The target was a Mutator family transposase from Actinomycetes, possibly a single domain of it. Its site was a largely hydrophobic stretch of β-strands, bordered by helices and charged side chains.

Target sequence: MSGLTDKANEQLDVFRTRPPDHIRFPYLFLDATYVKARLNHQIVSQAVVIATGVTEDGGREVLGVMVGDSETEAFWAEFLRSLRERGLTGVRLVISDSHSGLVKAIRKVMIGAAWQRCRVH

Starting minibinder, 85 residues: MSPKEFFEKMKEIVLKIIKKEPNFRDEDVKEFLDLAKEVLKTKDEFEAQEIILKALIIMAKIMKAYGYPGSFSEETLEKLIEENQ

Computed backbone of the complex, before any changes:
Amino acid sequence: MSGLTDKANEQLDVFRTRPPDHIRFPYLFLDATYVKARLNHQIVSQAVVIATGVTEDGGREVLGVMVGDSETEAFWAEFLRSLRERGLTGVRLVISDSHSGLVKAIRKVMIGAAWQRCRVH
Amino acid sequence: MSPKEFFEKMKEIVLKIIKKEPNFRDEDVKEFLDLAKEVLKTKDEFEAQEIILKALIIMAKIMKAYGYPGSFSEETLEKLIEENQ
Repeated sequence: MSGLTDKANEQLDVFRTRPPDHIRFPYLFLDATYVKARLNHQIVSQAVVIATGVTEDGGREVLGVMVGDSETEAFWAEFLRSLRERGLTGVRLVISDSHSGLVKAIRKVMIGAAWQRCRVH
Repeated sequence: MSPKEFFEKMKEIVLKIIKKEPNFRDEDVKEFLDLAKEVLKTKDEFEAQEIILKALIIMAKIMKAYGYPGSFSEETLEKLIEENQ
């Protein structure tokens, strides 16, 4: 049994708000995959998205994860905002597969950043 | 990216987490790593996708608990876990 008591939950709440690094990441990679899953007794497509930041010196750090329906600008804007709220700064270039909603979200949330299509190497 | 390629990237994230905090959520980490071994042994694509889905959901749970930012409802995540066991 791995259940947590109310006392343990209070201690975990302190650690759950881990401060993000304040290191600037001029490059942001967004990687996604799609799987079919049962949700509310239906088979639906779900995206799993990982954000990876790359520093000027080439250091890579995973910055966040999101699971959900990635068809809209709102999904991407919410994800990008969550990264900013946790301390992500200095993004100049977002690299990902093509998606028009993502490009619009970048313009709204990551002012000054450009988008570039990633060819898988 | 294929689910298997994506899964390998997520596996490296889990390994980094436990390198920094070796006992962090031991049961969830063990389950994720056991599923990772199962994926490598599974030849049937339909079985592999179900195993990968479970592992991805557990990984999202681990990353959220570790403090990685992301936008997902705990209610929705729990439904995915329950309905895709």

At the outset, the binder's first helix lay against target D31, V48, I50 and V62, its third and fourth helices reached target A37 to N40, and its short strand met target V65. All structures and changes in binding described here came from computation, not experiment. Each mutant was made from the best design so far, the current lead, and compared with it; substitutions always refer to the binder.

## Mutant 1

The substitutions were E27→Q and P69→L. E27 had no stable contact with the target, while P69, in a loop, rested against target R86.

Binding was predicted to stay about the same, so neither was kept. L69 lay against target V65 instead, and binder G67 gained a backbone hydrogen bond to target R86, but binder K79 lost its hydrogen bond to target N40. The changes may have offset one another.

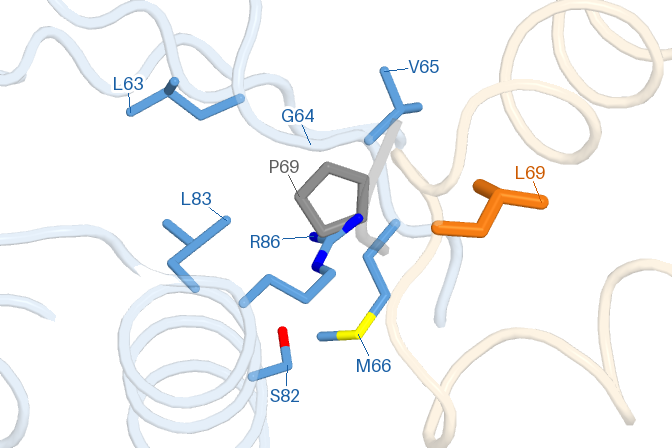
P69→L near target V65 and R86, with the old side chain gray, the new one orange and target residues blue. Dashes in these pictures mark polar contacts in a single prediction; the discussion ignores those that don't recur across predictions.

## Mutant 2

This mutant combined F6→Y, K79→P and L80→A. F6, in the first helix, sat on target V48 and I50. K79 and L80, in the fourth, both touched target L39, and K79 hydrogen-bonded to target N40.

The predicted effect was negative, and no reliable binding arrangement emerged. Tyrosine brings a hydroxyl to a greasy patch, proline disrupts helices and alanine removes packing surface, so any of the three could have been responsible.

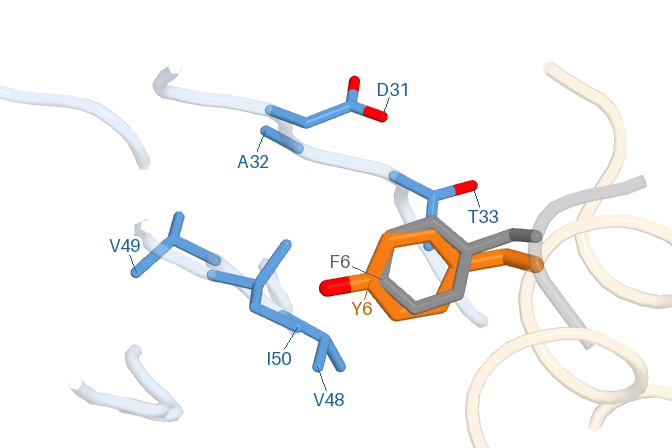
F6→Y beside target V48 and I50.

## Mutant 3

Next came F6→H, K9→E and L53→I. F6 covered target V48 and I50, K9 formed a salt bridge with target D31, and L53 touched target A37.

Together they were predicted to impair binding, leaving the binder's placement uncertain. Glutamate would be expected to repel target D31, and histidine is polar for that hydrophobic patch, although neither was tested alone.

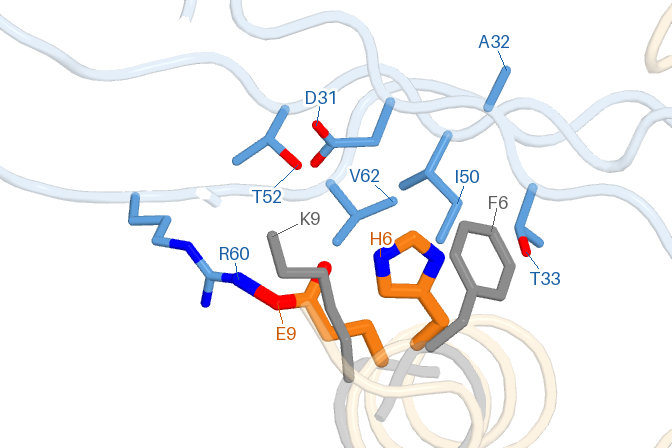
F6→H and K9→E near target D31, I50 and R60.

## Mutant 4

F6→W enlarged the ring over target V48 and I50. It came with M63→P, at a third-helix position without a persistent target contact.

The pair was predicted to destabilize the complex, which could not be modelled with confidence. Tryptophan may have been too bulky, or proline may have broken the helix.

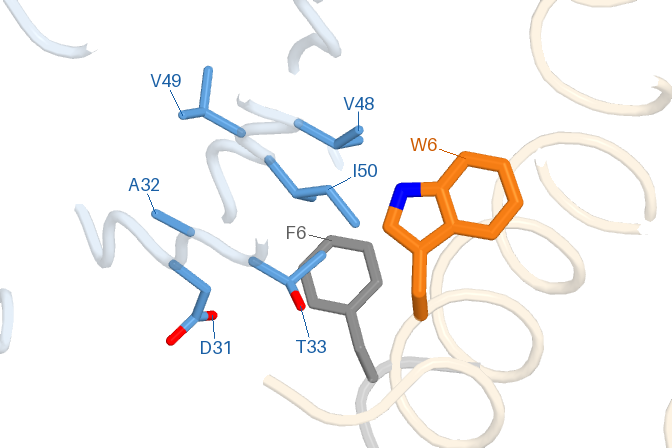
F6→W with target T33, V48 and I50.

## Mutant 5

The substitutions were I52→V, S71→K and E82→K. Neither I52 nor E82 engaged the target consistently; S71, on the binder's strand, only grazed target V65, M66 and S82.

This mutant was predicted to boost binding and became the current lead. The binder shifted: K71 settled against target S82, V52 brushed target T33, and binder K9 packed against target D31. K82 remained free. Lysine's longer reach at position 71 plausibly helped, though its share could not be separated.

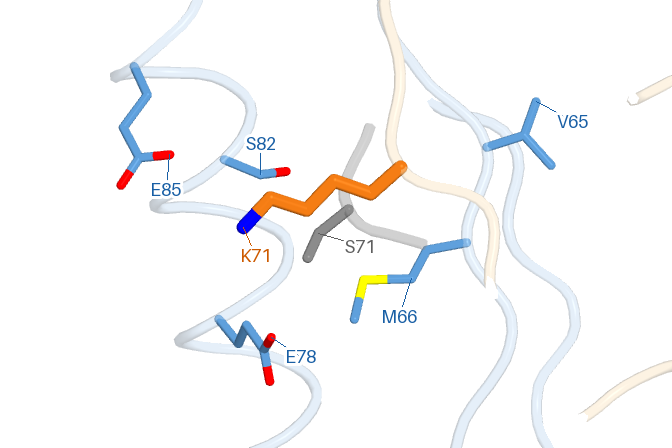
S71→K near target M66, E78 and S82.

## Mutant 6

E21→Y was paired with Q49→N. In the current lead, loop residue E21 had no lasting target contact, and Q49, in the third helix, leaned on target V35.

The result was a predicted loss, with no dependable model of the complex. Asparagine is one carbon shorter than glutamine and may have fallen short of target V35, but the tyrosine could also have contributed.

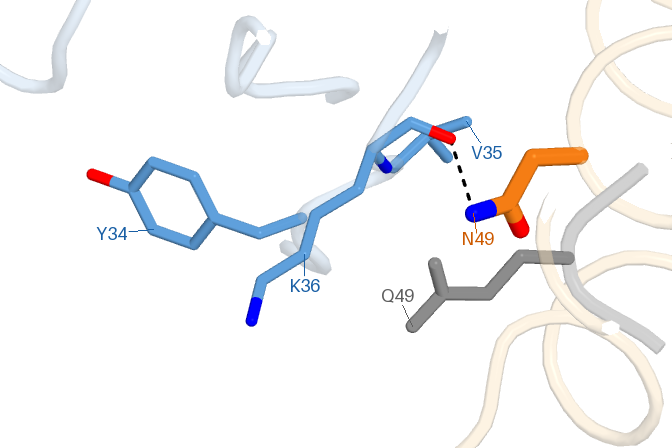
Q49→N beside target Y34, V35 and K36.

## Mutant 7

Here the substitutions were E50→T and G70→V. E50 had no regular partner on the target, and G70, in the strand, lightly touched target G64.

They were predicted to stabilize the complex, and both were carried forward. The binder moved again, with V70 just reaching target V65 and T50 still unengaged. Binder N84 switched its hydrogen bond from the backbone of target R38 to that of K36, while binder L80 left target L39. These contacts hardly explained the result; valine's preference for β-strands may have steadied the binder.

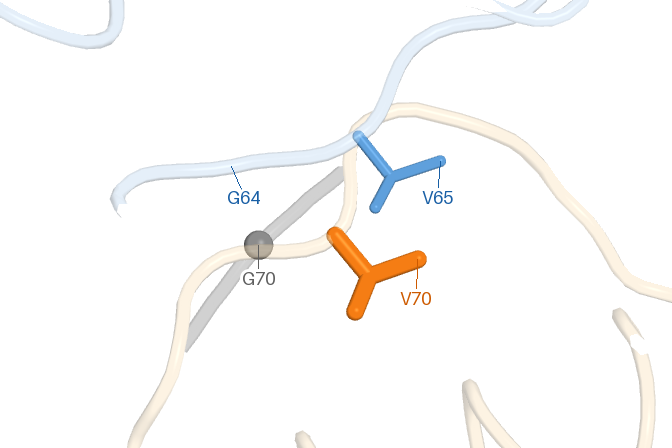
G70→V next to target G64 and V65.

## Mutant 8

This mutant carried F6→Y, E21→Q and E83→M. F6 now contacted target A32, T33, V48 and I50, E21 formed a salt bridge with target R18, and E83 lay against target R38.

A large loss was predicted, and the binder had no well-defined position. Both glutamates had faced arginines, so removing their charges may have been costly. Tyrosine at position 6 had also appeared in mutant 2, adding to the suspicion that its hydroxyl fitted poorly.

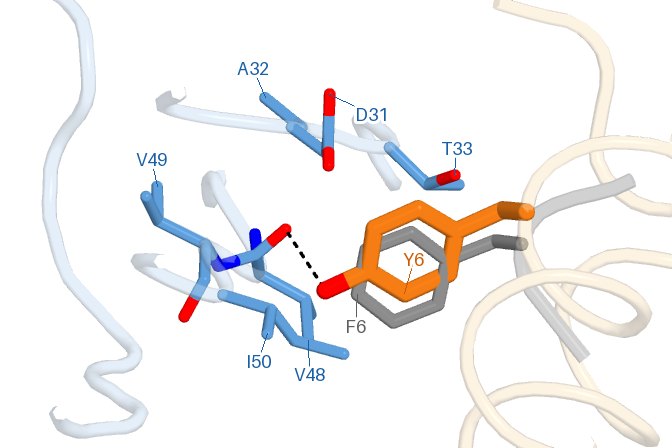
F6→Y among target A32, T33, V48 and I50.

## Mutant 9

Q49→R, M59→I and E83→D were made together. Q49 touched target V35 and hydrogen-bonded to the backbone of target K36. M59 skimmed target I50 and V65, and E83 rested on target R38.

The predicted effect was roughly neutral, and the current lead stayed. R49 still touched target V35 and bonded to the backbone of target Y34, but placed its positive charge near target K36. D83 contacted target A37 and bonded to the backbone of R38, while I59 lost touch. Gains and penalties probably balanced.

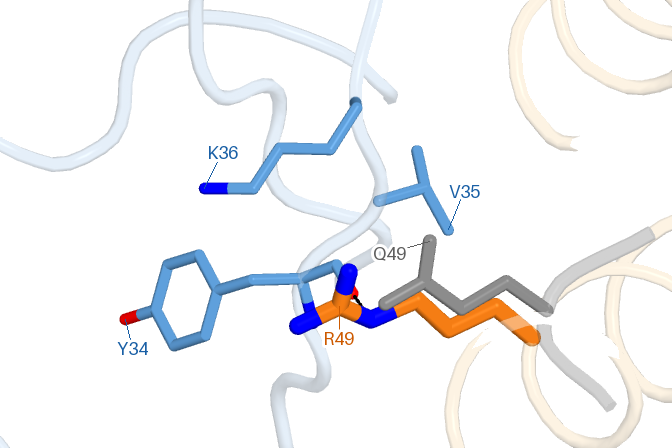
Q49→R with target Y34, V35 and K36.

## Mutant 10

The substitutions were I13→M, E21→V and A65→R. I13 sat against target I50 and V62, E21 paired with target R18, and A65 made no sustained contact.

This combination was predicted to diminish binding. M13 retained the isoleucine's partners, but neither V21 nor R65 held on to the target. Losing the salt bridge, along with the hydrogen bond from binder N84 to target K36, may account for the decline.

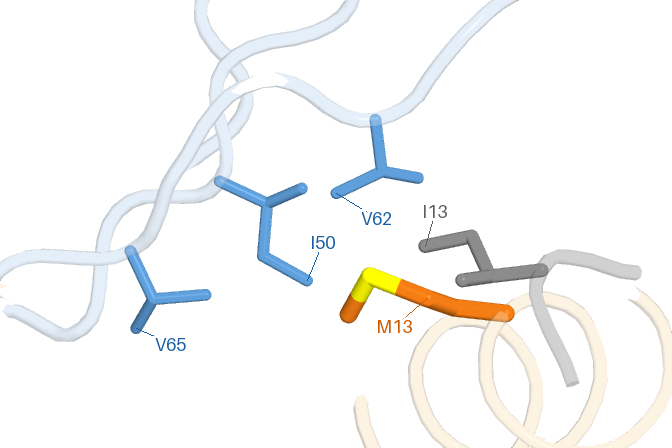
I13→M near target I50 and V62.

## Mutant 11

F6→W was combined with K71→P. F6 occupied the patch formed by target A32, T33, V48 and I50. K71 touched target M66 and S82, and its backbone hydrogen-bonded to that of target V65.

The mutant was predicted to destabilize the complex severely, and no trustworthy arrangement was found. Proline lacks the amide hydrogen used in strand pairing, and tryptophan may have crowded the patch. As in mutant 4, their effects could not be disentangled.

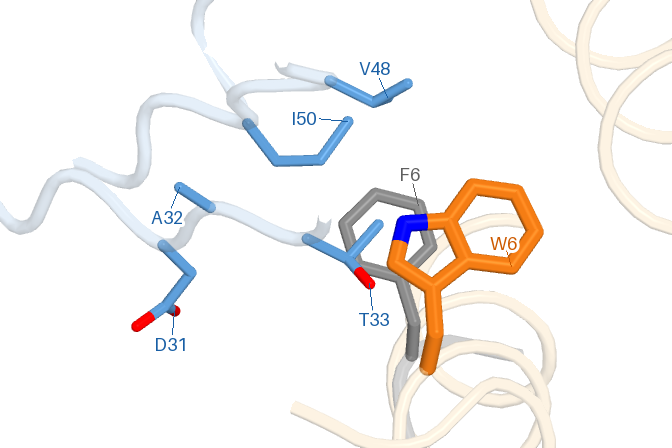
F6→W against target A32, T33, V48 and I50.

## Mutant 12

This mutant introduced K4→R, F72→L and N84→Q. K4 had no fixed target partner, F72 lay across target V65 and V67, and N84 bonded to the backbone of target K36.

A predicted gain made it the current lead. L72 contacted target M66 and V67, and binder M59 now packed against target V65. R4 stayed free, and Q84 only brushed target V35 to A37. The smaller leucine may have let the hydrophobic side chains fit together more closely.

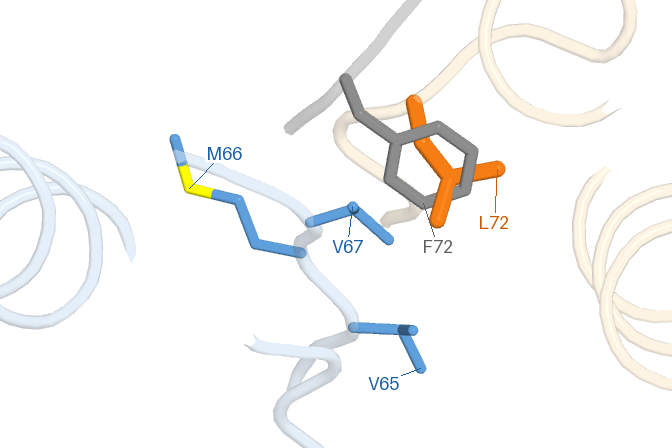
F72→L alongside target V65, M66 and V67.

## Mutant 13

I13→V shortened a side chain touching target I50 and V62. F46→Q replaced a third-helix residue that had no consistent target contact.

The pair was predicted to improve binding and was retained. V13 touched only target V62, and Q46 had no stable partner. Elsewhere, binder Q85 packed against target A37 and formed a backbone hydrogen bond with target K36. That new anchor may have helped, but the substituted residues' own contacts offered no clear explanation.

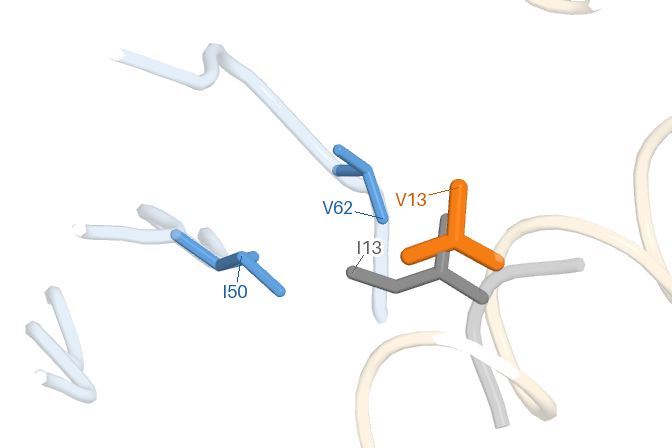
I13→V near target I50 and V62.

## Mutant 14

The substitutions were F6→M, L56→A and K79→L. F6 contacted target D31, A32, T33, V48 and I50; L56 touched target V48; K79 lay on target L39.

The predicted effect was positive, and all three passed into the current lead. Each new residue kept the same partners while the binder shifted. Binder P3 reached target V35, and binder K9 regained its salt bridge to target D31 and touched I50. Binder V13, K16 and Q49 lost contacts with target V62, R60 and Y34, respectively.

Methionine is nonpolar and flexible, so it may have adapted where tyrosine, histidine and tryptophan could not. Alanine may have allowed a closer approach, and leucine is a natural hydrophobic partner for target L39. None was tested separately.

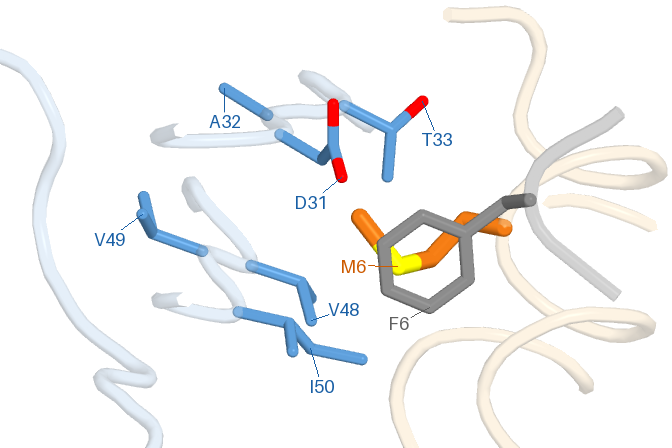
F6→M among target D31, A32, T33, V48 and I50.

## Mutant 15

E5→H accompanied K71→F. E5 had no steady partner. K71 formed backbone hydrogen bonds with target V65 and V67, packed against target M66, F75, E78 and F79, and made a salt bridge with E78.

These substitutions were predicted to impair binding. F71 preserved the backbone bonds and packing but not the salt bridge, and H5 merely grazed target H121. The salt bridge between binder K20 and target D13 also disappeared, and binder E75 came close to target D69, a like charge. Poorer charge pairing was a likely cause.

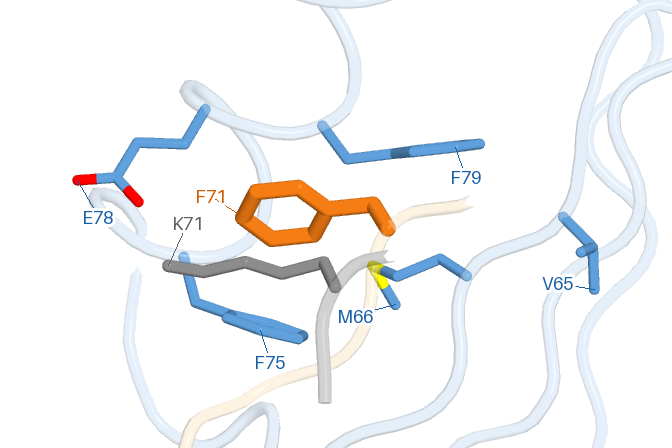
K71→F with target M66, F75, E78 and F79.

## Mutant 16

This mutant combined S2→A, Q49→R and L53→Q. S2 lightly touched target T33. Q49 contacted target V35 and bonded to the backbone of K36, while L53 nestled among target V35, A37, L39 and Q46.

Binding was predicted to diminish sharply. A2 and R49 had no stable contacts. Q53 touched target Y34 and V35 and bonded to the Y34 backbone, but no longer reached A37, L39 or Q46. Since R49 had been tolerated in mutant 9, albeit in a different setting, the polar replacement of L53 was the stronger suspect.

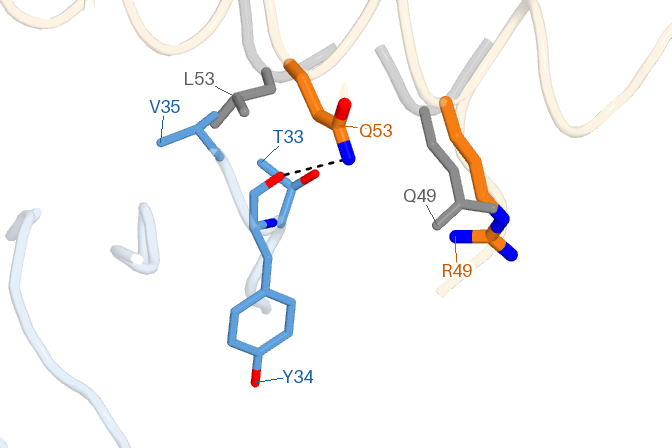
L53→Q and Q49→R near target T33, Y34 and V35, with the old binder overlaid on the new pose.

## What the target wants from a binder

The best design was mutant 14, which accumulated the substitutions of mutants 5, 7, 12, 13 and 14. It was predicted to bind far better than the starting design, with a confidently modelled interface.

Final sequence: MSPREMFEKMKEVVLKIIKKEPNFRDEDVKEFLDLAKEVLKTKDEQEAQTIVLKAAIIMAKIMKAYGYPVKLSEETLELLIKEQQ

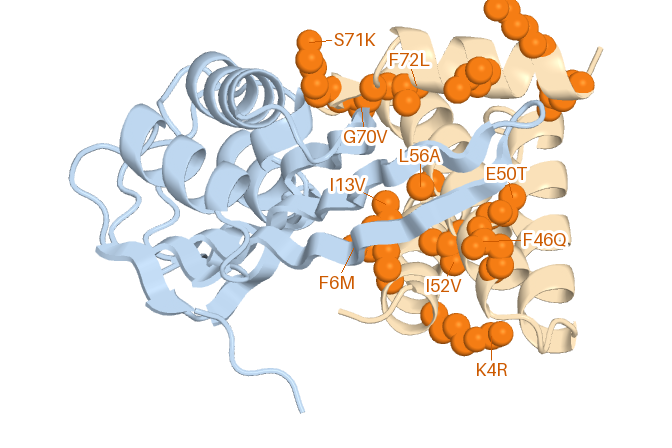
The final complex, with the target pale blue, the binder pale orange and side chains that differ from the start as orange spheres.

The predictions favored nonpolar side chains of moderate size along the target's strands: binder M6 over target V48 and I50, L53 among target V35, A37 and L39, and L79 on target L39, with a small A56 against target V48. They also favored a short binder strand, with V70 and L72 packing on target V65 and V67 and the backbone of K71 pairing with those same residues.

Around this core, the favored design matched binder K9, K20 and K71 to target D31, D13 and E78. Lysine suited position 71 because it offered both a hydrocarbon stem for packing and a charged tip. Binder Q49 supplied the length to touch target V35 and hydrogen-bond to the K36 backbone.

The predictions argued against polar or oversized rings at position 6, a negative charge at 9, a polar residue at 53, loss of the positive charge at 71, and proline within the binder's helices or strand. Because every mutant carried several substitutions, these preferences remained inferences from combinations.